# Reading an antibody interface with Cro repressor

Target, Cro repressor: MNLIKEAVLLAGGTSKAAKACGVSPRAVNKWVRNGRLPRTEHSGETNHAQRLSEASGGSFSAAELLRLLKASVHGEEVTRLGTDGSALNVPVQASSVEVAP

Starting antibody Fv: VH: QVQLVQSGAEVKKPGASVKVSCKAFGYNFTEYFIHWVRQAPGQGLEWVGWIVIAINMKKYAQKFQGRVTMTRDTSISTAYMELSRLRSDDTAVYYCARLDIFGDTGEFDVWGQGTMVTVSS VL: DIQMTQSPSSVSASVGDRVTIACRASQDIDNNLNWYQQRPGKAPQLLIYAADRLHSGVPSRFSGSGSGTDFTLTINSLQPEDFATYYCQQNKQSPLTFGGGTKLEIK

Here is the predicted structure of the unmutated complex.
């Protein structure tokens, strides 16, 4: 599962998402497999994030989803914490904290 | 190191609410789902729901709809699960676990230590 | 919802034995299956993801196999630390669902 898969499920599944976006179910399945929307979404040529949000009954903001996905498209330069040790908005704590169940 | 640290054990009466916290360390908190999974004593694992930390996107298991609320505070890298109208069969250990929002494999690679919630009269 | 059926519910075995644990999905989940180990009083820990890929640091005596609906976790040459409960979990779609668990006990 990934962000795109869950957005598609909130929109009512692959078939409903495809209908809402005006694309084939195969295209939606490709988005899910790749974990991203097509480049045309990030160039502004398409509005699939908006269509998914609308189909979900506004369960998520299209603008927020698209911003996060745009960061992913450019995020070959954005390093996840745990690979280089630096991060924004993530507090760093000294090693293990033992908490009994 | 990468870890999730949960709040301490809670004892509640039926009809009350509980709010469990899950604080993230050592990774970019905004790049993950936080999933909540519970385990009743001597029982298996049951999925409660997830929240996407970076945005207001959430899904709850249908049996918890209307009783569970998942929130987060990115300024302190903390996720929360609140369960209301507690009943005795909500007695369980509640775990948070992370899942990469961009991955294609979808595994829980890091779990919190668990929070025991006991509901008894 | 995708139901996960795990068998057996418990197994007794000795150190050095080979054990297999089965997991069946109620519908095709491709390779979207994870295995977790839970030692008593501890959180679950990831063993295997994508049906057959070992998580970092997991000993090679653990292996996974299967696709579609039928999956197997195999432990070759059991060690004392392997006596725990094992769960399969599908991640094809929400709601995420777990098998009922298999408790591996010392004989």
């Amino acid at each position: 599962m990934n962000l795109i898969k869950e957005a598609v499920l909130l929109a009512g599944g692959t078939s409903k998402a495809a209908k809402a976006c005006g694309v084939s179910p195969r295209a939606v399945n490709k988005w899910v497999r790749n974990g991203r929307l097509p480049r045309t979404e990030h160039s502004g040529e398409t509005n699939h994030a908006q269509r998914l949000s609308e189909a979900s009954g506004g369960s998520f903001s299209a603008a927020e989803l698209l911003r996060l996905l745009k960061a992913s498209v450019h995020g070959e330069e954005v390093t996840r914490l745990g690979t280089d040790g630096s991060a924004l908005n993530v507090p760093v704590q000294a090693s293990s904290v033992e908490v009994a169940p | 190191q990468v870890q999730l640290v949960q709040s301490g054990a809670e004892v509640k009466k039926p009809g009350a609410s509980v709010k469990v916290s899950c604080k993230a360390f050592g990774y970019n908190f905004t790049e993950y789902f936080i999933h909540w999974v519970r385990q009743a004593p001597g029982q298996g694992l049951e999925w409660v729901g997830w929240i996407v930390i970076a945005i207001n996107m959430k899904k709850y298991a249908q049996k918890f709809q209307g009783r569970v609320t998942m929130t987060r505070d990115t300024s302190i890298s903390t996720a929360y699960m609140e369960l209301s109208r507690l009943r005795s069969d909500d007695t369980a250990v509640y775990y948070c676990a992370r899942l990469d929002i961009f991955g294609d494999t979808g595994e829980f690679d890091v779990w919190g230590q668990g929070t025991m919630v006991t509901v008894s009269s | 919802d995708i139901q996960m059926t795990q068998s057996p519910s418990s197994v007794s075995a000795s150190v050095g034995d080979r054990v297999t644990i089965a997991c069946r999905a109620s519908q095709d989940i491709d390779n979207n299956l994870n295995w977790y180990q839970q030692r008593p009083g501890k959180a679950p820990q990831l063993l295997i993801y994508a049906a057959d890929r070992l998580h970092s640091g997991v000993p090679s005596r653990f292996s996974g196999s299967g696709s579609g609906t039928d999956f197997t976790l195999t432990i070759n040459s059991l060690q004392p630390e392997d006596f725990a409960t094992y769960y399969c979990q599908q991640n094809k779609q929400s709601p995420l669902t777990f098998g009922g668990g298999t408790k591996l006990e010392i004989k």

The site joins the target's N-terminal stretch, M1 to L10, with F60 and the helical residues E64, L65, L68 and S72. Target M1 nestles among heavy-chain F33, H35, W50 and L99 and light-chain L96. Heavy-chain V52, I55, M57, I101 and F102 cover a largely nonpolar surface around target L3 and L68, while light-chain S94 hydrogen-bonds to target E6.

Numbering runs sequentially along each chain rather than following an antibody scheme. Each trial alters the parent sequence, meaning the best design so far. All structures and binding effects are computed estimates that only experiments could confirm.

## Trial 1

Is the heavy-chain L99F variant predicted to bind the target more strongly? No, it appears to bind far more weakly, and the parent sequence stays.

In CDR-H3, L99 rests against target M1. Phenylalanine is also nonpolar, but its larger, rigid ring may crowd the methionine. This is an inference, since the variant yields no reliable model of the complex.

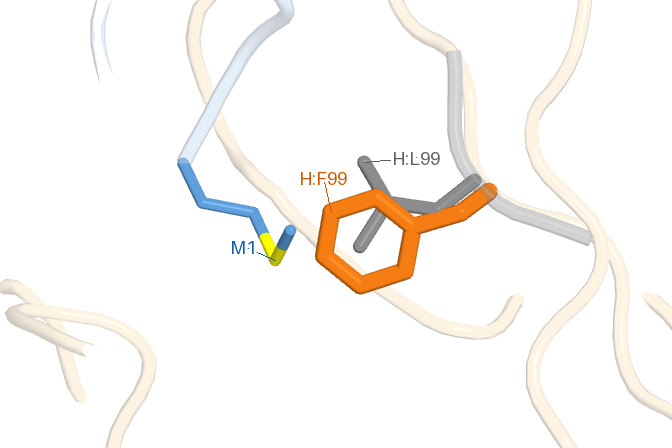
Heavy-chain L99F beside target M1, overlaid on the parent pose, with the old side chain gray, the new one orange and the target blue. These views use one predicted model apiece and draw its polar contacts as dashes; only those that persist from model to model count as bonds in the text.

## Trial 2

Does a variant with heavy-chain T30L and I34M and light-chain N31D at least match the parent sequence? No, its predicted binding falls far short, and it is dropped.

None of these CDR-H1 and CDR-L1 residues holds a steady target contact in the parent, and the variant cannot be placed with confidence. The contacts do not explain the loss.

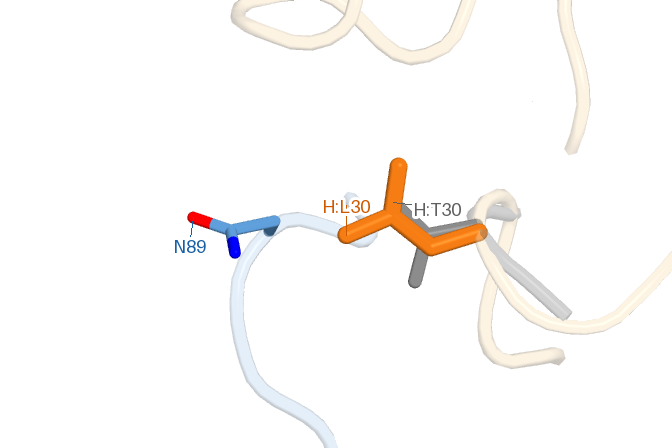
Heavy-chain T30L with target N89, overlaid on the parent pose.

## Trial 3

Does heavy-chain W50H favour or disfavour binding? It is predicted to disfavour binding strongly, so W50 stays.

This CDR-H2 tryptophan lies against target M1 and E6. Histidine is smaller and more polar, and probably cannot replace that broad surface, although the variant's own contacts are uncertain.

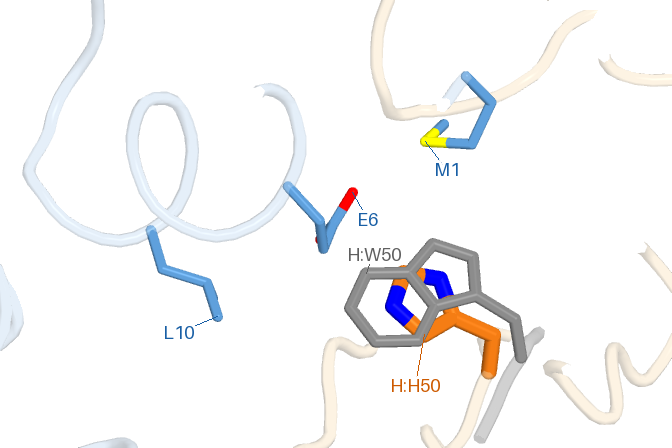
Heavy-chain W50H with target M1, E6 and L10.

## Trial 4

Are heavy-chain W50M and G106N together predicted to strengthen binding? No, it appears much weaker, and neither is kept.

Methionine puts a flexible chain in place of the flat ring that meets target M1 and E6. Asparagine adds a side chain where CDR-H3 G106 only grazes target M1. Either could disturb the fit, and no dependable bound structure emerges to show how.

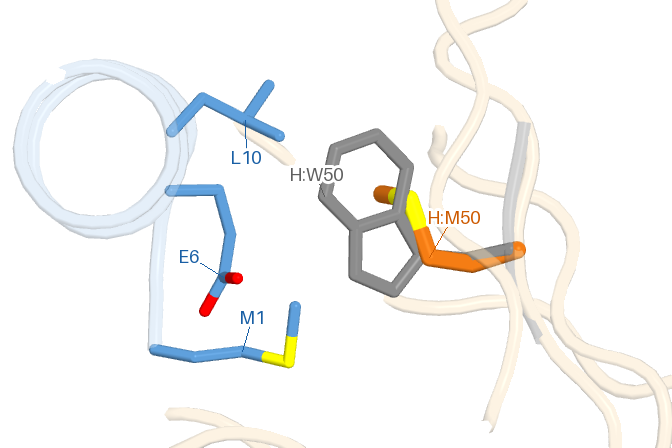
Heavy-chain W50M with target M1, E6 and L10, overlaid on the parent pose.

## Trial 5

Is the heavy-chain F102E variant at least as good as the parent sequence? No, it is predicted to fall well below that bar, so F102 remains.

The CDR-H3 phenylalanine leans on target L68 and S72. The variant has no trustworthy pose, but exchanging a ring for a carboxylate plausibly loses nonpolar contact and brings in a charge that is costly to bury.

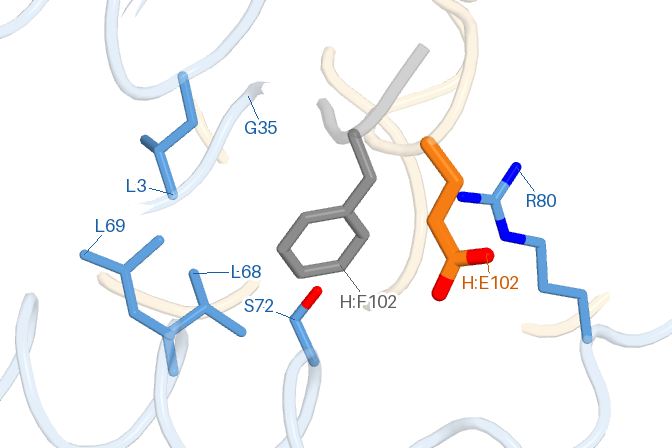
Heavy-chain F102E overlaid on the parent pose, with target residues including L3, L68 and S72.

## Trial 6

Do heavy-chain Y27F and K59E with light-chain S94I help or hinder binding? They hinder predicted binding severely and are discarded.

Isoleucine cannot make the side-chain hydrogen bond that light-chain S94 offers target E6. Heavy-chain K59 brushes target E6 and L9, so reversing its charge may cause repulsion, while heavy-chain Y27 has no steady contact. The variant's placement is uncertain, and no single substitution can be blamed.

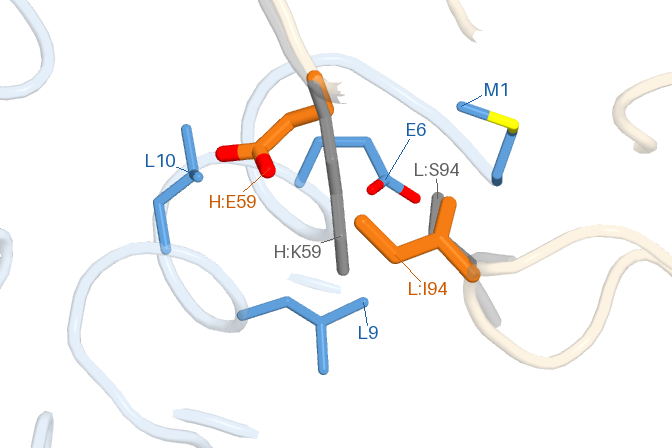
Light-chain S94I and heavy-chain K59E with target M1, E6, L9 and L10, overlaid on the parent pose.

## Trial 7

Is the heavy-chain E31L variant predicted to bind more strongly? Yes, it appears to, and it becomes the parent sequence.

In CDR-H1, E31 only skims target T79, and the new leucine has no steady target contact. The pose shifts, perhaps helped by removal of the charge, but direct contacts do not account for the gain.

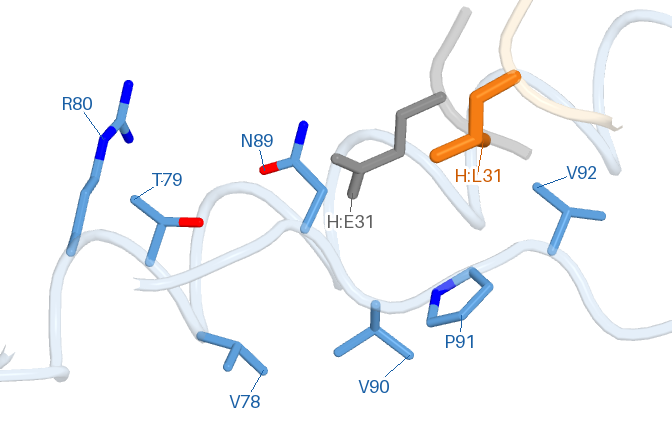
Heavy-chain E31L with target residues including V78, T79 and R80.

## Trial 8

Does light-chain S94T meet the standard of the parent sequence? Yes, it roughly matches it in predicted binding, but without a gain S94 is retained.

Threonine keeps a hydroxyl in CDR-L3, yet the hydrogen bond to target E6 gives way to faint contact with M1, E6 and L9. As the pose shifts, heavy-chain W50 reaches target L10 and heavy-chain V52 leaves target L3. These changes may offset one another.

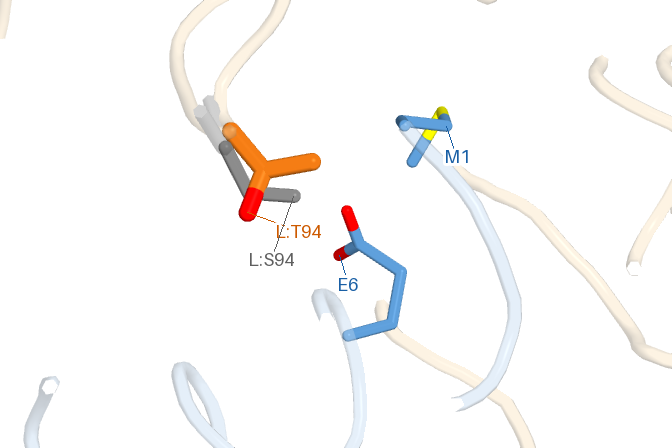
Light-chain S94T with target M1 and E6.

## Trial 9

Do heavy-chain V52L and M57F favour or disfavour binding? The pair is predicted to disfavour it greatly and is set aside.

In the starting model, CDR-H2 V52 meets target L3, and M57 fits among target L3, E6, A7, L10 and F60. Both replacements add bulk and may overfill this space, though no convincing complex is available to confirm it.

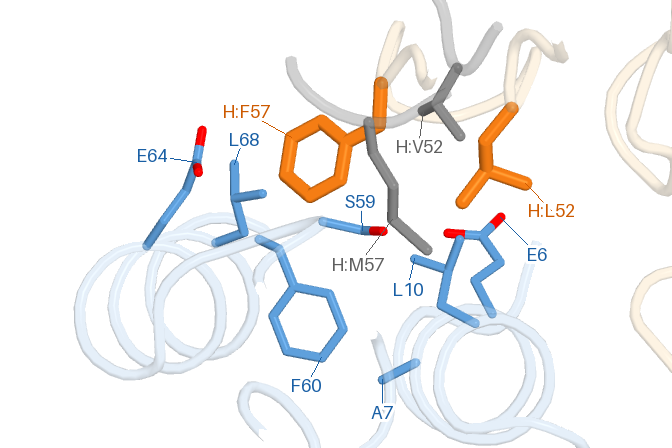
Heavy-chain M57F and V52L with target residues including E6, A7, L10 and F60.

## Trial 10

Is heavy-chain M57N expected to tighten binding? No, the variant appears to bind far more weakly, and M57 stays.

Short, polar asparagine seems a poor replacement for a flexible methionine against target L3, A7, L10 and F60. Its contacts cannot be assigned reliably, but this single substitution shows that the position matters to the prediction.

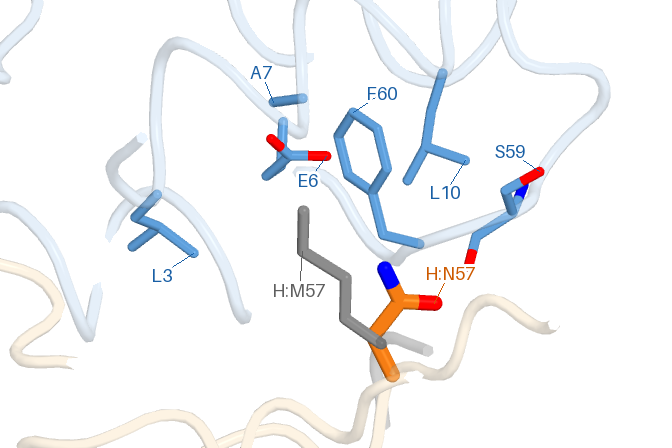
Heavy-chain M57N overlaid on the parent pose, with target residues including L3, A7, L10 and F60.

## Trial 11

Can a variant with heavy-chain N28R and H35R equal the parent sequence? No, its computed binding falls far short, and neither substitution carries forward.

In CDR-H1, N28 has no steady target contact, whereas H35 borders target M1. A long, charged arginine beside that methionine is the likelier problem, but the substitutions are not tested apart and the variant's pose is unresolved.

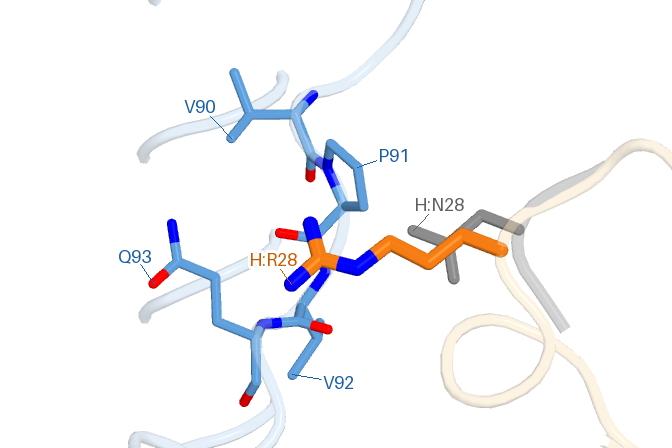
Heavy-chain N28R with target V90, P91, V92 and Q93, overlaid on the parent pose.

## Trial 12

How do heavy-chain I101F and F102D affect binding? They are predicted to disfavour it sharply, leaving the parent sequence unchanged.

In CDR-H3, I101 shares a backbone hydrogen bond with target L3 and presses against L3 and L68. A ring there might displace the backbone, while aspartate removes the aromatic surface that meets target L68 and S72. No credible pose results, echoing the acidic substitution in trial 5.

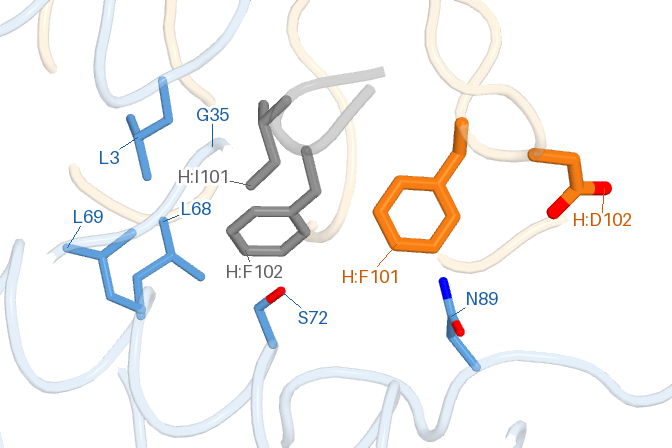
Heavy-chain I101F and F102D overlaid on the parent pose, with target residues including L3, L68 and S72.

## Trial 13

Is the heavy-chain N56H variant predicted to bind more strongly? Yes, it appears stronger, and H56 joins L31 in the parent sequence.

In the outgoing parent, CDR-H2 N56 makes only glancing contact with target S59 and E64. With a shift in pose, histidine hydrogen-bonds to target E64 through both backbone and side chain. Its ring can donate a hydrogen bond to a carboxylate, which plausibly explains the gain.

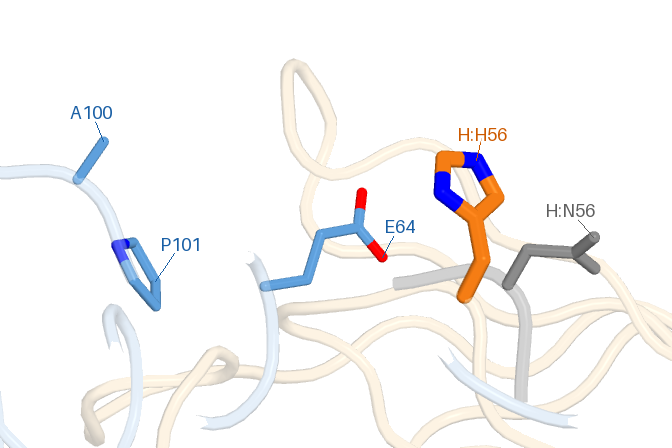
Heavy-chain N56H with target E64, A100 and P101.

## Trial 14

Does heavy-chain D100P with light-chain N91H clear the bar set by the parent sequence? Yes, it surpasses it in predicted binding, and both substitutions carry forward.

Heavy-chain position 100 only grazes target M1 before and after. Light-chain position 91 trades its backbone hydrogen bond with target M1 for slight contact with M1 and K5, while heavy-chain K59 gains contact with target L10. Proline may stiffen CDR-H3 usefully, but the contacts give no clear explanation and neither substitution is isolated.

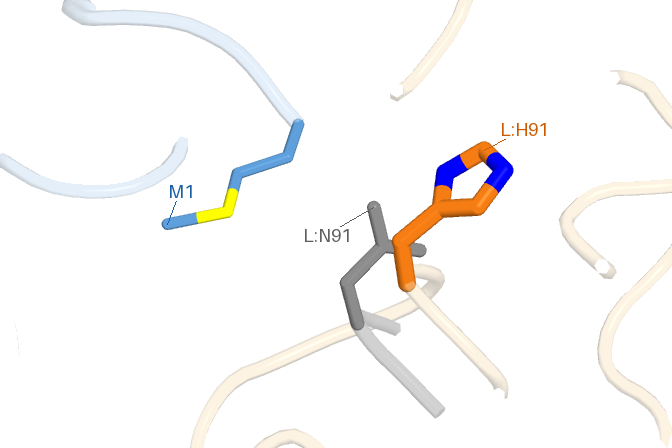
Light-chain N91H beside target M1.

## Trial 15

Do heavy-chain F29Q and T30F favour or disfavour binding? They are predicted to do neither and are not adopted.

Neither original CDR-H1 residue contacts the target steadily, nor does the glutamine, but F30 settles against target V78 and T79. In the shifted pose, heavy-chain W50 gains a hydrogen bond to target E6 and loses its packing with M1, while heavy-chain V52 parts from target L3. The new contacts may simply compensate for the lost ones.

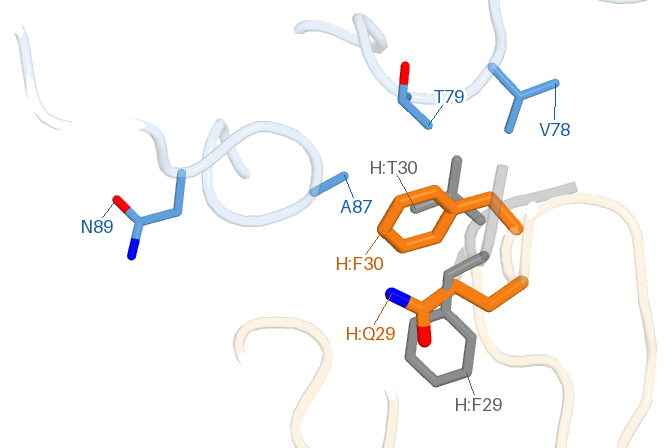
Heavy-chain T30F and F29Q with target V78, T79, A87 and N89.

## Trial 16

Are heavy-chain A54G, I55M and E107W predicted to strengthen binding? Yes, the variant appears to bind more strongly, and all three are kept.

In CDR-H2, position 54 exchanges packing against target L68 for a backbone hydrogen bond to target R67. M55 keeps isoleucine's contacts with target E64, L65 and L68 and adds L3 and F60, probably through its longer reach. In CDR-H3, where E107 has no steady contact, tryptophan lies against target G85 and hydrogen-bonds to its backbone.

The pose also shifts. Heavy-chain L31, I101 and F102 gain target A71, S72 and E76, respectively, while heavy-chain M57, K59 and F102 lose target E6, L10 and L68. The credit belongs to the combination.

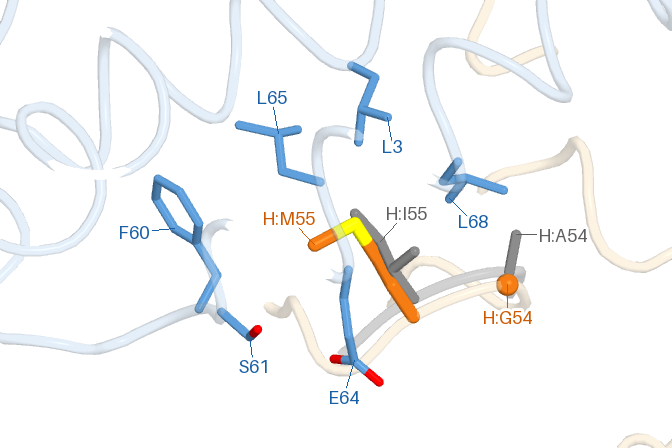
Heavy-chain I55M and A54G with target L3, F60, S61, E64, L65 and L68, the old binder overlaid on the new pose.

## The resulting design

The best design comes from trial 16 and is predicted to bind far better than the start, with a confidently modelled interface. It carries heavy-chain E31L, A54G, I55M, N56H, D100P and E107W, plus light-chain N91H.

Final sequence: VH: QVQLVQSGAEVKKPGASVKVSCKAFGYNFTLYFIHWVRQAPGQGLEWVGWIVIGMHMKKYAQKFQGRVTMTRDTSISTAYMELSRLRSDDTAVYYCARLPIFGDTGWFDVWGQGTMVTVSS VL: DIQMTQSPSSVSASVGDRVTIACRASQDIDNNLNWYQQRPGKAPQLLIYAADRLHSGVPSRFSGSGSGTDFTLTINSLQPEDFATYYCQQHKQSPLTFGGGTKLEIK

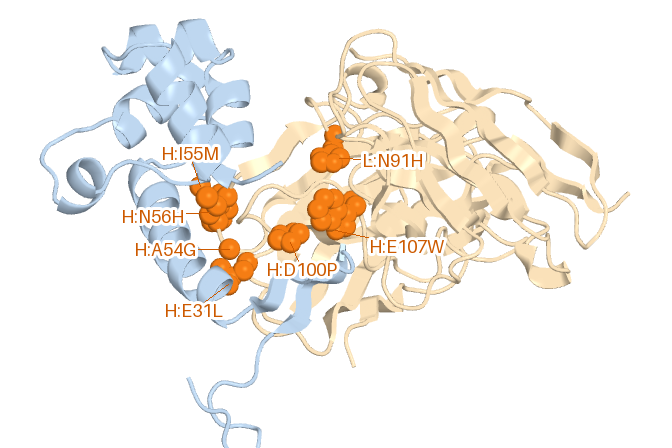
The final complex, with the target pale blue, the binder pale orange and side chains that differ from the start as orange spheres.

## What this target wants from a binder

The predictions favour a close fit around target M1, with rings at heavy-chain F33, H35 and W50 and leucine rather than phenylalanine at heavy-chain 99. The nonpolar surface around target L3, F60 and L68 suits flexible methionines at heavy-chain 55 and 57, alongside branched V52 and I101. Heavy-chain 102 fares better aromatic than acidic, and finally lies against target E76, T79 and L81.

Around this core, the models favour hydrogen-bond partners: heavy-chain H56 for target E64 and light-chain S94 for target E6, although threonine is tolerated there without that bond. The final interface also extends over target T83 to A87, through heavy-chain Y32, R98, W107 and D109 and light-chain Y49, H55 and S56.

The predictions argue against shrinking heavy-chain W50, making M57 short and polar, or making F102 acidic. Combined substitutions also caution, less directly, against arginine at heavy-chain 35 and extra bulk at 52, 57 or 101. They favour extending contact while preserving the fit around target M1 and L3.